# Redesigning a nanobody against a KTSC domain-containing protein

The target is a KTSC domain-containing protein from Bacteroidota.

Target sequence: MPSSVVSSYSYDGDTETLRITYVSGMVYDYKKVPLEVYQAMKATTSKGTFLNKYIKGNFEFERVEGSVRHALRPPGGPVRSG

Starting nanobody, numbered sequentially rather than by an antibody scheme: QVQLQESGGGLVQPGGSLRLSCAASGFTSDILMESWVRQAPGEGREWVSSIIWSDGDTYYADSVKGRFTIARDNVKNTLYLLMDSLKSDDTAVYYCARLYRKSPSYSWGQGTQVTVSS

Predicted starting complex, target first:
Amino acid sequence: MPSSVVSSYSYDGDTETLRITYVSGMVYDYKKVPLEVYQAMKATTSKGTFLNKYIKGNFEFERVEGSVRHALRPPGGPVRSG
Amino acid sequence: QVQLQESGGGLVQPGGSLRLSCAASGFTSDILMESWVRQAPGEGREWVSSIIWSDGDTYYADSVKGRFTIARDNVKNTLYLLMDSLKSDDTAVYYCARLYRKSPSYSWGQGTQVTVSS
Repeated sequence: MPSSVVSSYSYDGDTETLRITYVSGMVYDYKKVPLEVYQAMKATTSKGTFLNKYIKGNFEFERVEGSVRHALRPPGGPVRSG
Repeated sequence: QVQLQESGGGLVQPGGSLRLSCAASGFTSDILMESWVRQAPGEGREWVSSIIWSDGDTYYADSVKGRFTIARDNVKNTLYLLMDSLKSDDTAVYYCARLYRKSPSYSWGQGTQVTVSS
């Protein structure tokens, strides 16, 4: 189970793909995520909780190949949301 | 097929209030989320608020937080947007939307016009 602590995220409206990078360095693409779901996630202060409750288990996803844990970086690097 | 019908829009002065309604017909199984979205003339769609079907948790865009309240009446199968302290920037066509879990898909209403002007 990957860490639920989000390091960064991006959303591609053309493909409806939500890309999540966790503080572990793992990257996941959630597929067919409507814009309004993404906007609700942006509005919460606890993005990991939102992901666990409403995105995981509701949308298809894949791990992005070539993603690696950032074991050489201190945990808890800054997250810029917005 | 689910049908969504918005109502309650109108002309109101700044600082005024309105309640929008979105009456739904059809089955309610597998709903993930319901939302209000608005579109001003010449602009793209702007997400306003969402409510989660399963637990009732609510989310708001920063532009409306503290002024708008989303609520749902399950008996009437109706979604509401209570709008207070309206500003001219709130002028738009407001749409309700219902997102179903299976094959993530939206059902959309036809919209209701809100106009805030002195």

All structures and binding outcomes here are computed predictions, and none has been measured.

## M33->R + I52->M

Incorporating M33->R + I52->M is predicted to reduce affinity sharply relative to the starting nanobody, our first reference. Originally, M33 in CDR1 rests against target E36 and V37, and I52 in CDR2 against target Y54. The new design has no reliable bound structure, so its contacts are unknown, and this pair alone cannot show which replacement is responsible. Neither is kept.

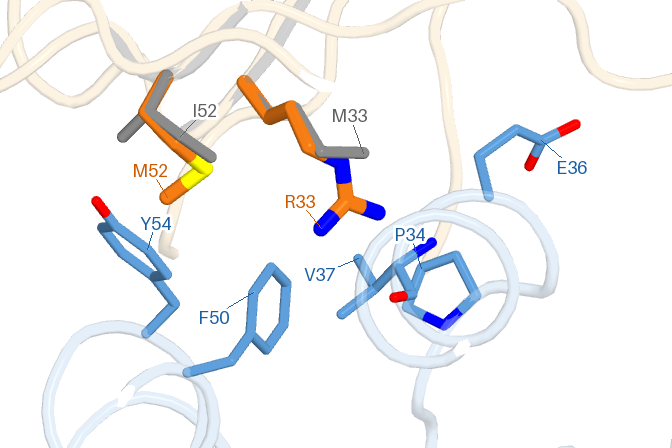
M33->R + I52->M laid onto the reference pose, with old side chains in gray, new ones in orange, and target P34, E36, V37, F50 and Y54 in blue. The close-ups each come from a single predicted structure, whose polar contacts are dashed; the discussion ignores those that don't recur across predictions.

## P104->G

With P104->G in place, the nanobody is expected to bind about as well as the reference. The CDR3 proline lies against target F59, whereas glycine only grazes target K32 and P34. Binder Y59 also loses contact with target Y54. These losses appear to cost little in this setting, and the reference stays.

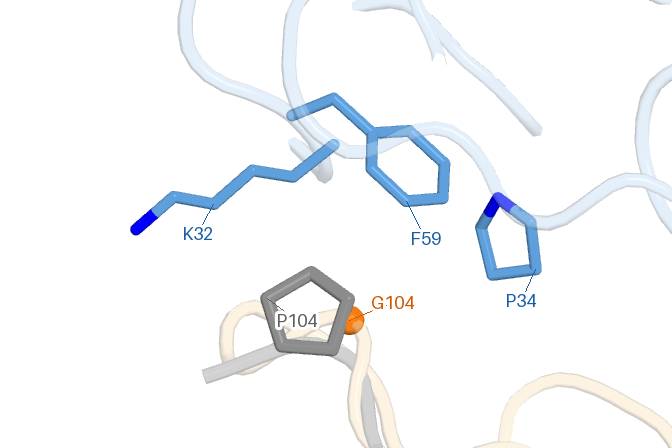
P104->G near target K32, P34 and F59.

## Y106->R

Consider Y106->R: predicted affinity is essentially unchanged. The CDR3 tyrosine sits against target P34 and E36 and hydrogen-bonds to E36. Arginine keeps both neighbors and forms a salt bridge with E36, while binder Y59 parts from target Y54. Trading one polar interaction for another seems to come out even, and the replacement is not kept.

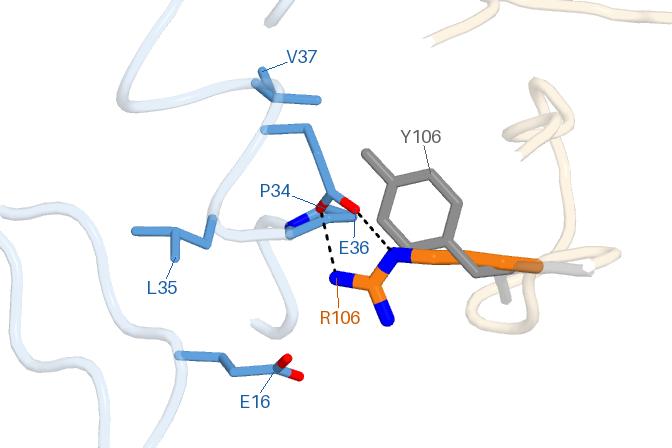
Y106->R with target P34, E36 and nearby residues.

## L32->I + D55->G

Once L32->I + D55->G is introduced, the nanobody becomes a weaker binder in the prediction. In the reference, binder L32 touches target F59, while binder D55 forms a salt bridge with target K53 and both packs against and hydrogen-bonds to target Y54. Glycine cannot supply those side-chain interactions, but with two replacements and no dependable pose, the cause remains uncertain. Both are dropped.

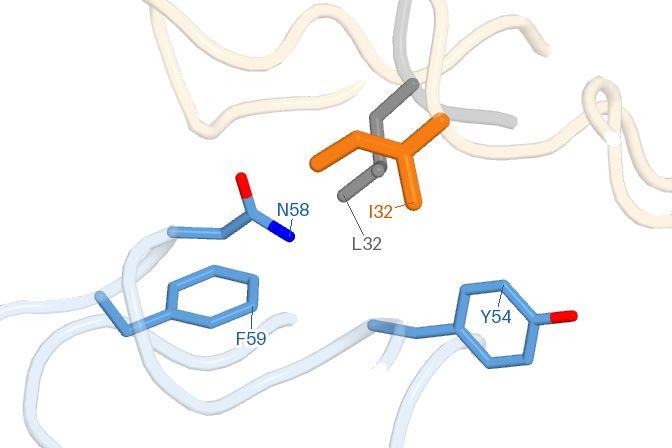
L32->I near target Y54, N58 and F59.

## D57->I

Incorporating D57->I is predicted to leave affinity about the same. This CDR2 aspartate also has a salt bridge to target K53 and a hydrogen bond to target Y54. Isoleucine hardly reaches either, and binder Y59 loses its Y54 contact too. Binder D55 still engages both target residues, which may make D57 dispensable. The reference is unchanged.

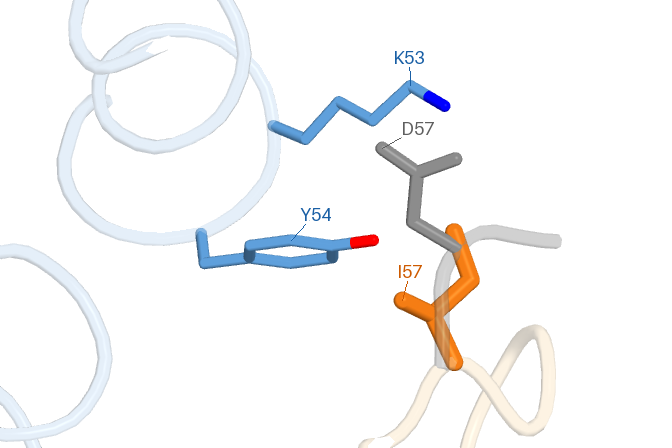
D57->I beside target K53 and Y54.

## M33->D + Y106->N

With M33->D + Y106->N in place, predicted binding is far worse, and the nanobody cannot be placed on the target with confidence. Both original residues touch target E36, with M33 also reaching V37 and Y106 reaching P34. An aspartate could repel E36, and the shorter asparagine could lose packing, but their effects cannot be separated. The pair is discarded.

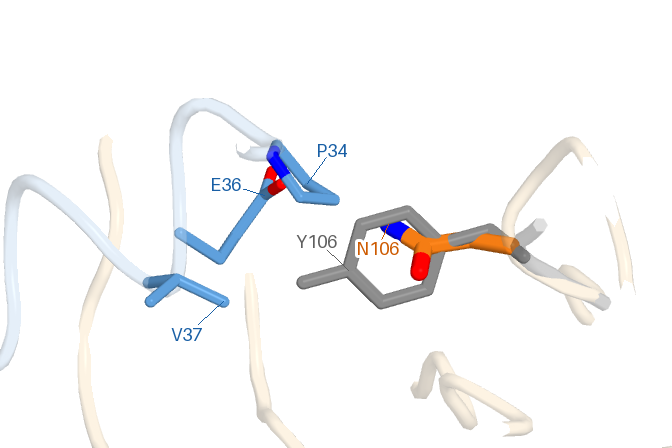
Y106->N laid onto the reference pose, with target P34, E36 and V37.

## I52->E

Consider I52->E: relative to the reference, computed affinity is lowered. Isoleucine offers a nonpolar surface to target Y54. No trustworthy pose emerges for glutamate, but a charge is plausibly a poor fit against that ring, especially with the binder's acidic D55 and D57 nearby. The reference keeps I52.

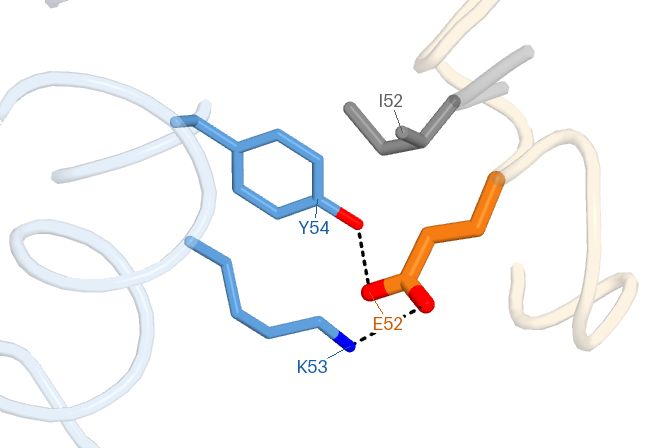
I52->E near target K53 and Y54.

## I52->M

Once I52->M is introduced alone, the nanobody becomes a much tighter predicted binder, and this design is the new reference. Methionine lies against target Y54 just as isoleucine does, while binder Y59 gives up its contact with that ring. The contacts do not explain so large a gain, though a flexible, unbranched side chain may fit the ring better. The result also points to arginine at binder position 33 as the problem in M33->R + I52->M.

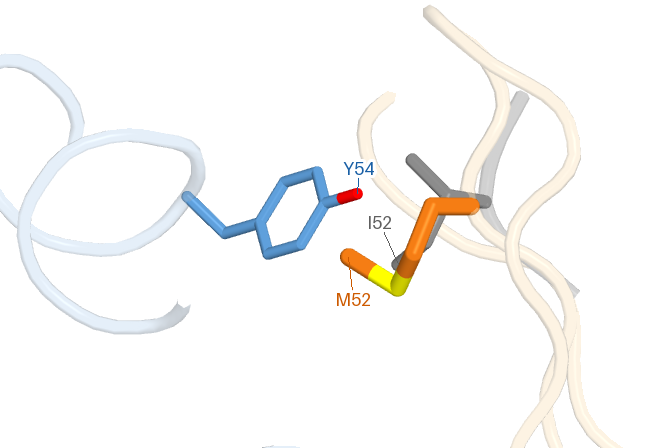
I52->M beside target Y54.

## S50->M + L99->V

Incorporating S50->M + L99->V is expected to reduce affinity greatly. Binder S50 only skims target E36 and A40, and methionine makes fuller contact with A40. In CDR3, L99 rests on target P34, whereas valine merely brushes target V37. The binder's framework residues V37 and W47 also lose their packing against target E36. Added bulk at 50, shorter reach at 99, or both may unsettle the fit. Neither is kept.

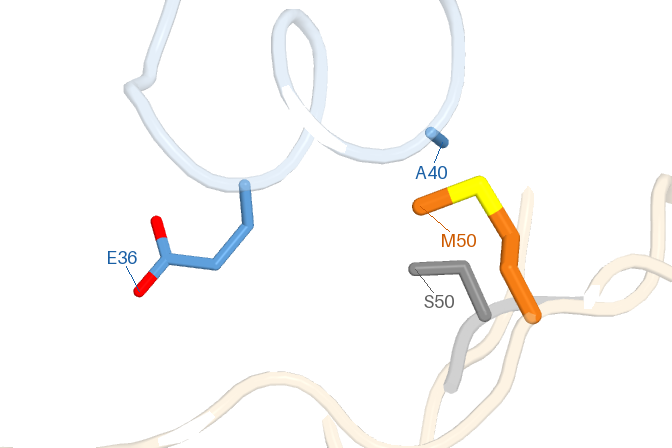
S50->M near target E36 and A40.

## S50->K + D55->I

With S50->K + D55->I in place, the nanobody is modelled to bind far worse, with no reliable pose. Lysine needs much more room than the serine near target E36 and A40, and isoleucine cannot reproduce D55's polar bonds to target K53 and Y54. Either could account for the loss, and the reference stands.

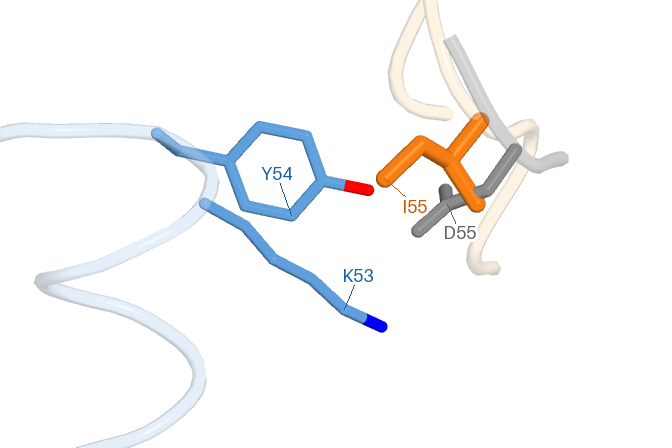
D55->I beside target K53 and Y54.

## L99->Q + Y106->S

Consider L99->Q + Y106->S: predicted affinity is raised, and both replacements join M52 in the reference. Where leucine packs only against target P34, glutamine spans P34, E36 and V37. Serine largely gives up the tyrosine's contacts with P34 and E36.

The surroundings adjust too. Binder K102 gains a backbone-to-backbone hydrogen bond with target N58, binder P104 shifts from target F59 to K32, and binder M33 reaches target A40. This suggests that CDR3 settles into a better arrangement, although neither replacement can be credited alone.

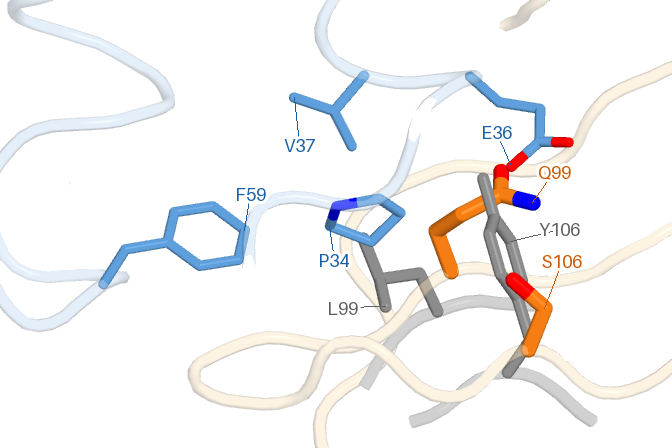
L99->Q + Y106->S with target P34, E36, V37 and F59.

## M33->V + M52->W

Once M33->V + M52->W is introduced, the nanobody is predicted to be a much weaker binder. M33 touches target E36, V37 and A40, while valine scarcely reaches V37. Tryptophan keeps the contact with target Y54 and adds V37 and F50. Elsewhere, binder Q99 loses target V37, and target N58 loses both its packing with binder R101 and its backbone bond to K102. The bulky ring may gain contacts at CDR3's expense, though valine could contribute. Both are dropped.

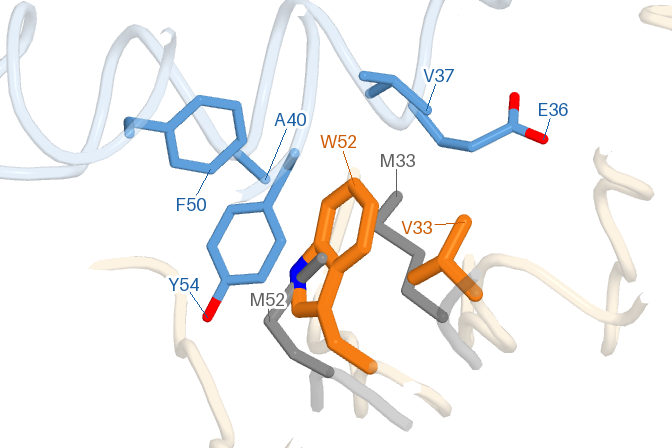
M33->V + M52->W with target E36, V37, A40, F50 and Y54.

## S103->D

Incorporating S103->D is not expected to alter affinity appreciably. Serine and aspartate alike make only glancing contact with target K32, P34 and F59, and the new charge forms no salt bridge with K32. Binder R101 loses its hydrogen bond to target N58 at little apparent cost. The reference retains S103.

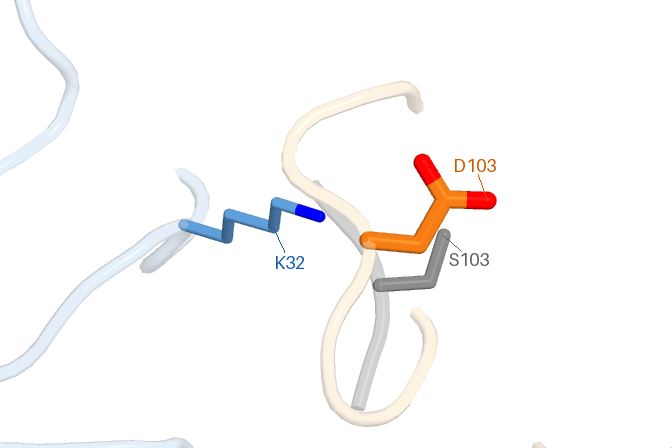
S103->D near target K32.

## P104->G on the updated reference

With P104->G in place, the nanobody is now predicted to bind better, and the replacement is carried forward. In this reference, proline leans against target K32, and glycine exchanges that contact for a backbone-to-backbone hydrogen bond with the same residue. Glycine is more flexible and has the backbone NH that proline lacks. The same replacement is neutral in the starting nanobody, so the intervening changes probably position the loop to benefit.

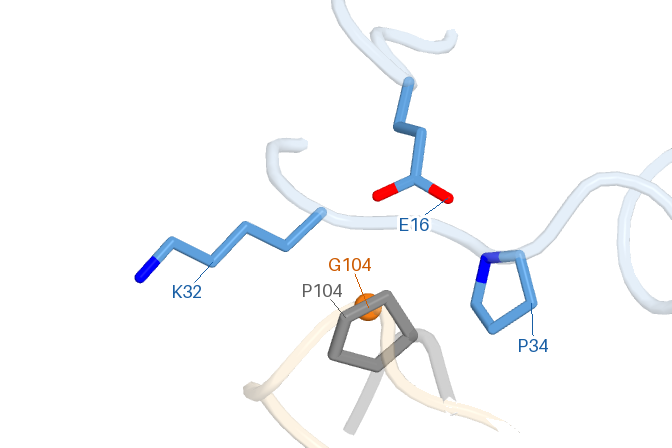
P104->G with target E16, K32 and P34.

## M33->S

Consider M33->S: computed affinity is neither clearly raised nor lowered. Methionine's packing against target E36, V37 and A40 shrinks to a faint contact with V37. Those contacts seem to contribute less than their extent suggests, so lost packing alone is an unlikely explanation for the earlier setbacks involving position 33. The reference keeps methionine.

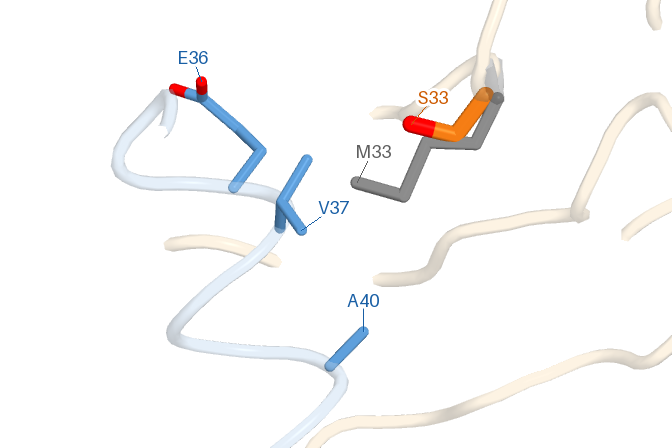
M33->S near target E36, V37 and A40.

## M52->L + R101->L

Once M52->L + R101->L is introduced, predicted binding becomes far weaker. L52 still meets target Y54, and L101 still meets target N58 but lacks arginine's hydrogen bond. That bond also disappears in the neutral S103->D design, so the contacts do not fully explain the drop. A branched side chain may fit position 52 less well, but neither replacement is tested alone. Both are discarded.

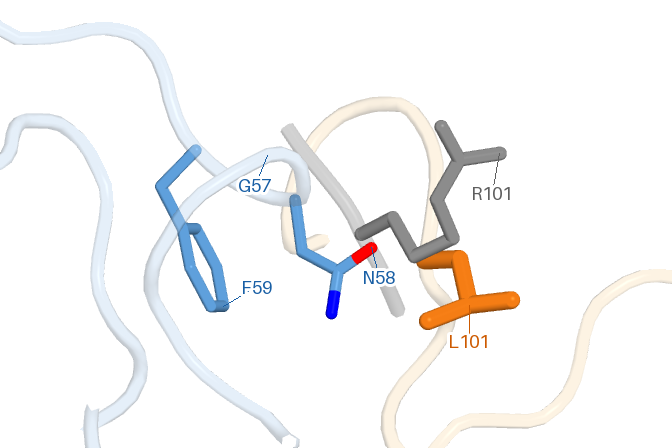
R101->L with target G57, N58 and F59.

## I52->M + L99->Q + P104->G + Y106->S

The best design overall carries these four replacements. It has a confidently modelled interface and is predicted to bind far better than the starting nanobody.

Final sequence: QVQLQESGGGLVQPGGSLRLSCAASGFTSDILMESWVRQAPGEGREWVSSIMWSDGDTYYADSVKGRFTIARDNVKNTLYLLMDSLKSDDTAVYYCARQYRKSGSSSWGQGTQVTVSS

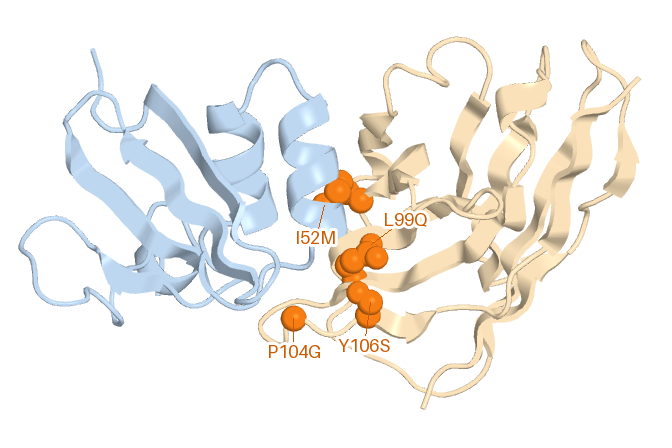
The whole final complex, with the target in pale blue, the binder in pale orange and the side chains that differ from the start as orange spheres.

## What this target wants from a binder

Against target Y54, the predictions favor a flexible, nonpolar methionine at binder position 52, the largest gain from a single replacement. Nearby, binder D55 and D57 engage target K53 and Y54. D57 can give way to isoleucine, while D55 seems safer kept, although it is only ever replaced as part of a pair.

In CDR3, the predictions favor Q99 across target P34, E36 and V37, together with a small serine at 106. In that setting, glycine is preferred at 104, and the loop is held by backbone hydrogen bonds from G104 to target K32 and from K102 to target N58. Binder R101 also engages N58.

Aromatic and nonpolar side chains complete the modelled interface. Binder W47, Y59 and W108, none of them varied, cover target residues from E36 to F50, and binder L32 meets target V37 and F59. Position 33 accepts methionine or serine.

The predictions argue against glutamate at binder position 52 and arginine at 33. Paired replacements also suggest caution with aspartate at 33, long side chains at 50, valine at 99, tryptophan or leucine at 52, and leucine at 101. An added contact or salt bridge does not by itself raise predicted affinity, so judge each replacement by what happens across the whole interface.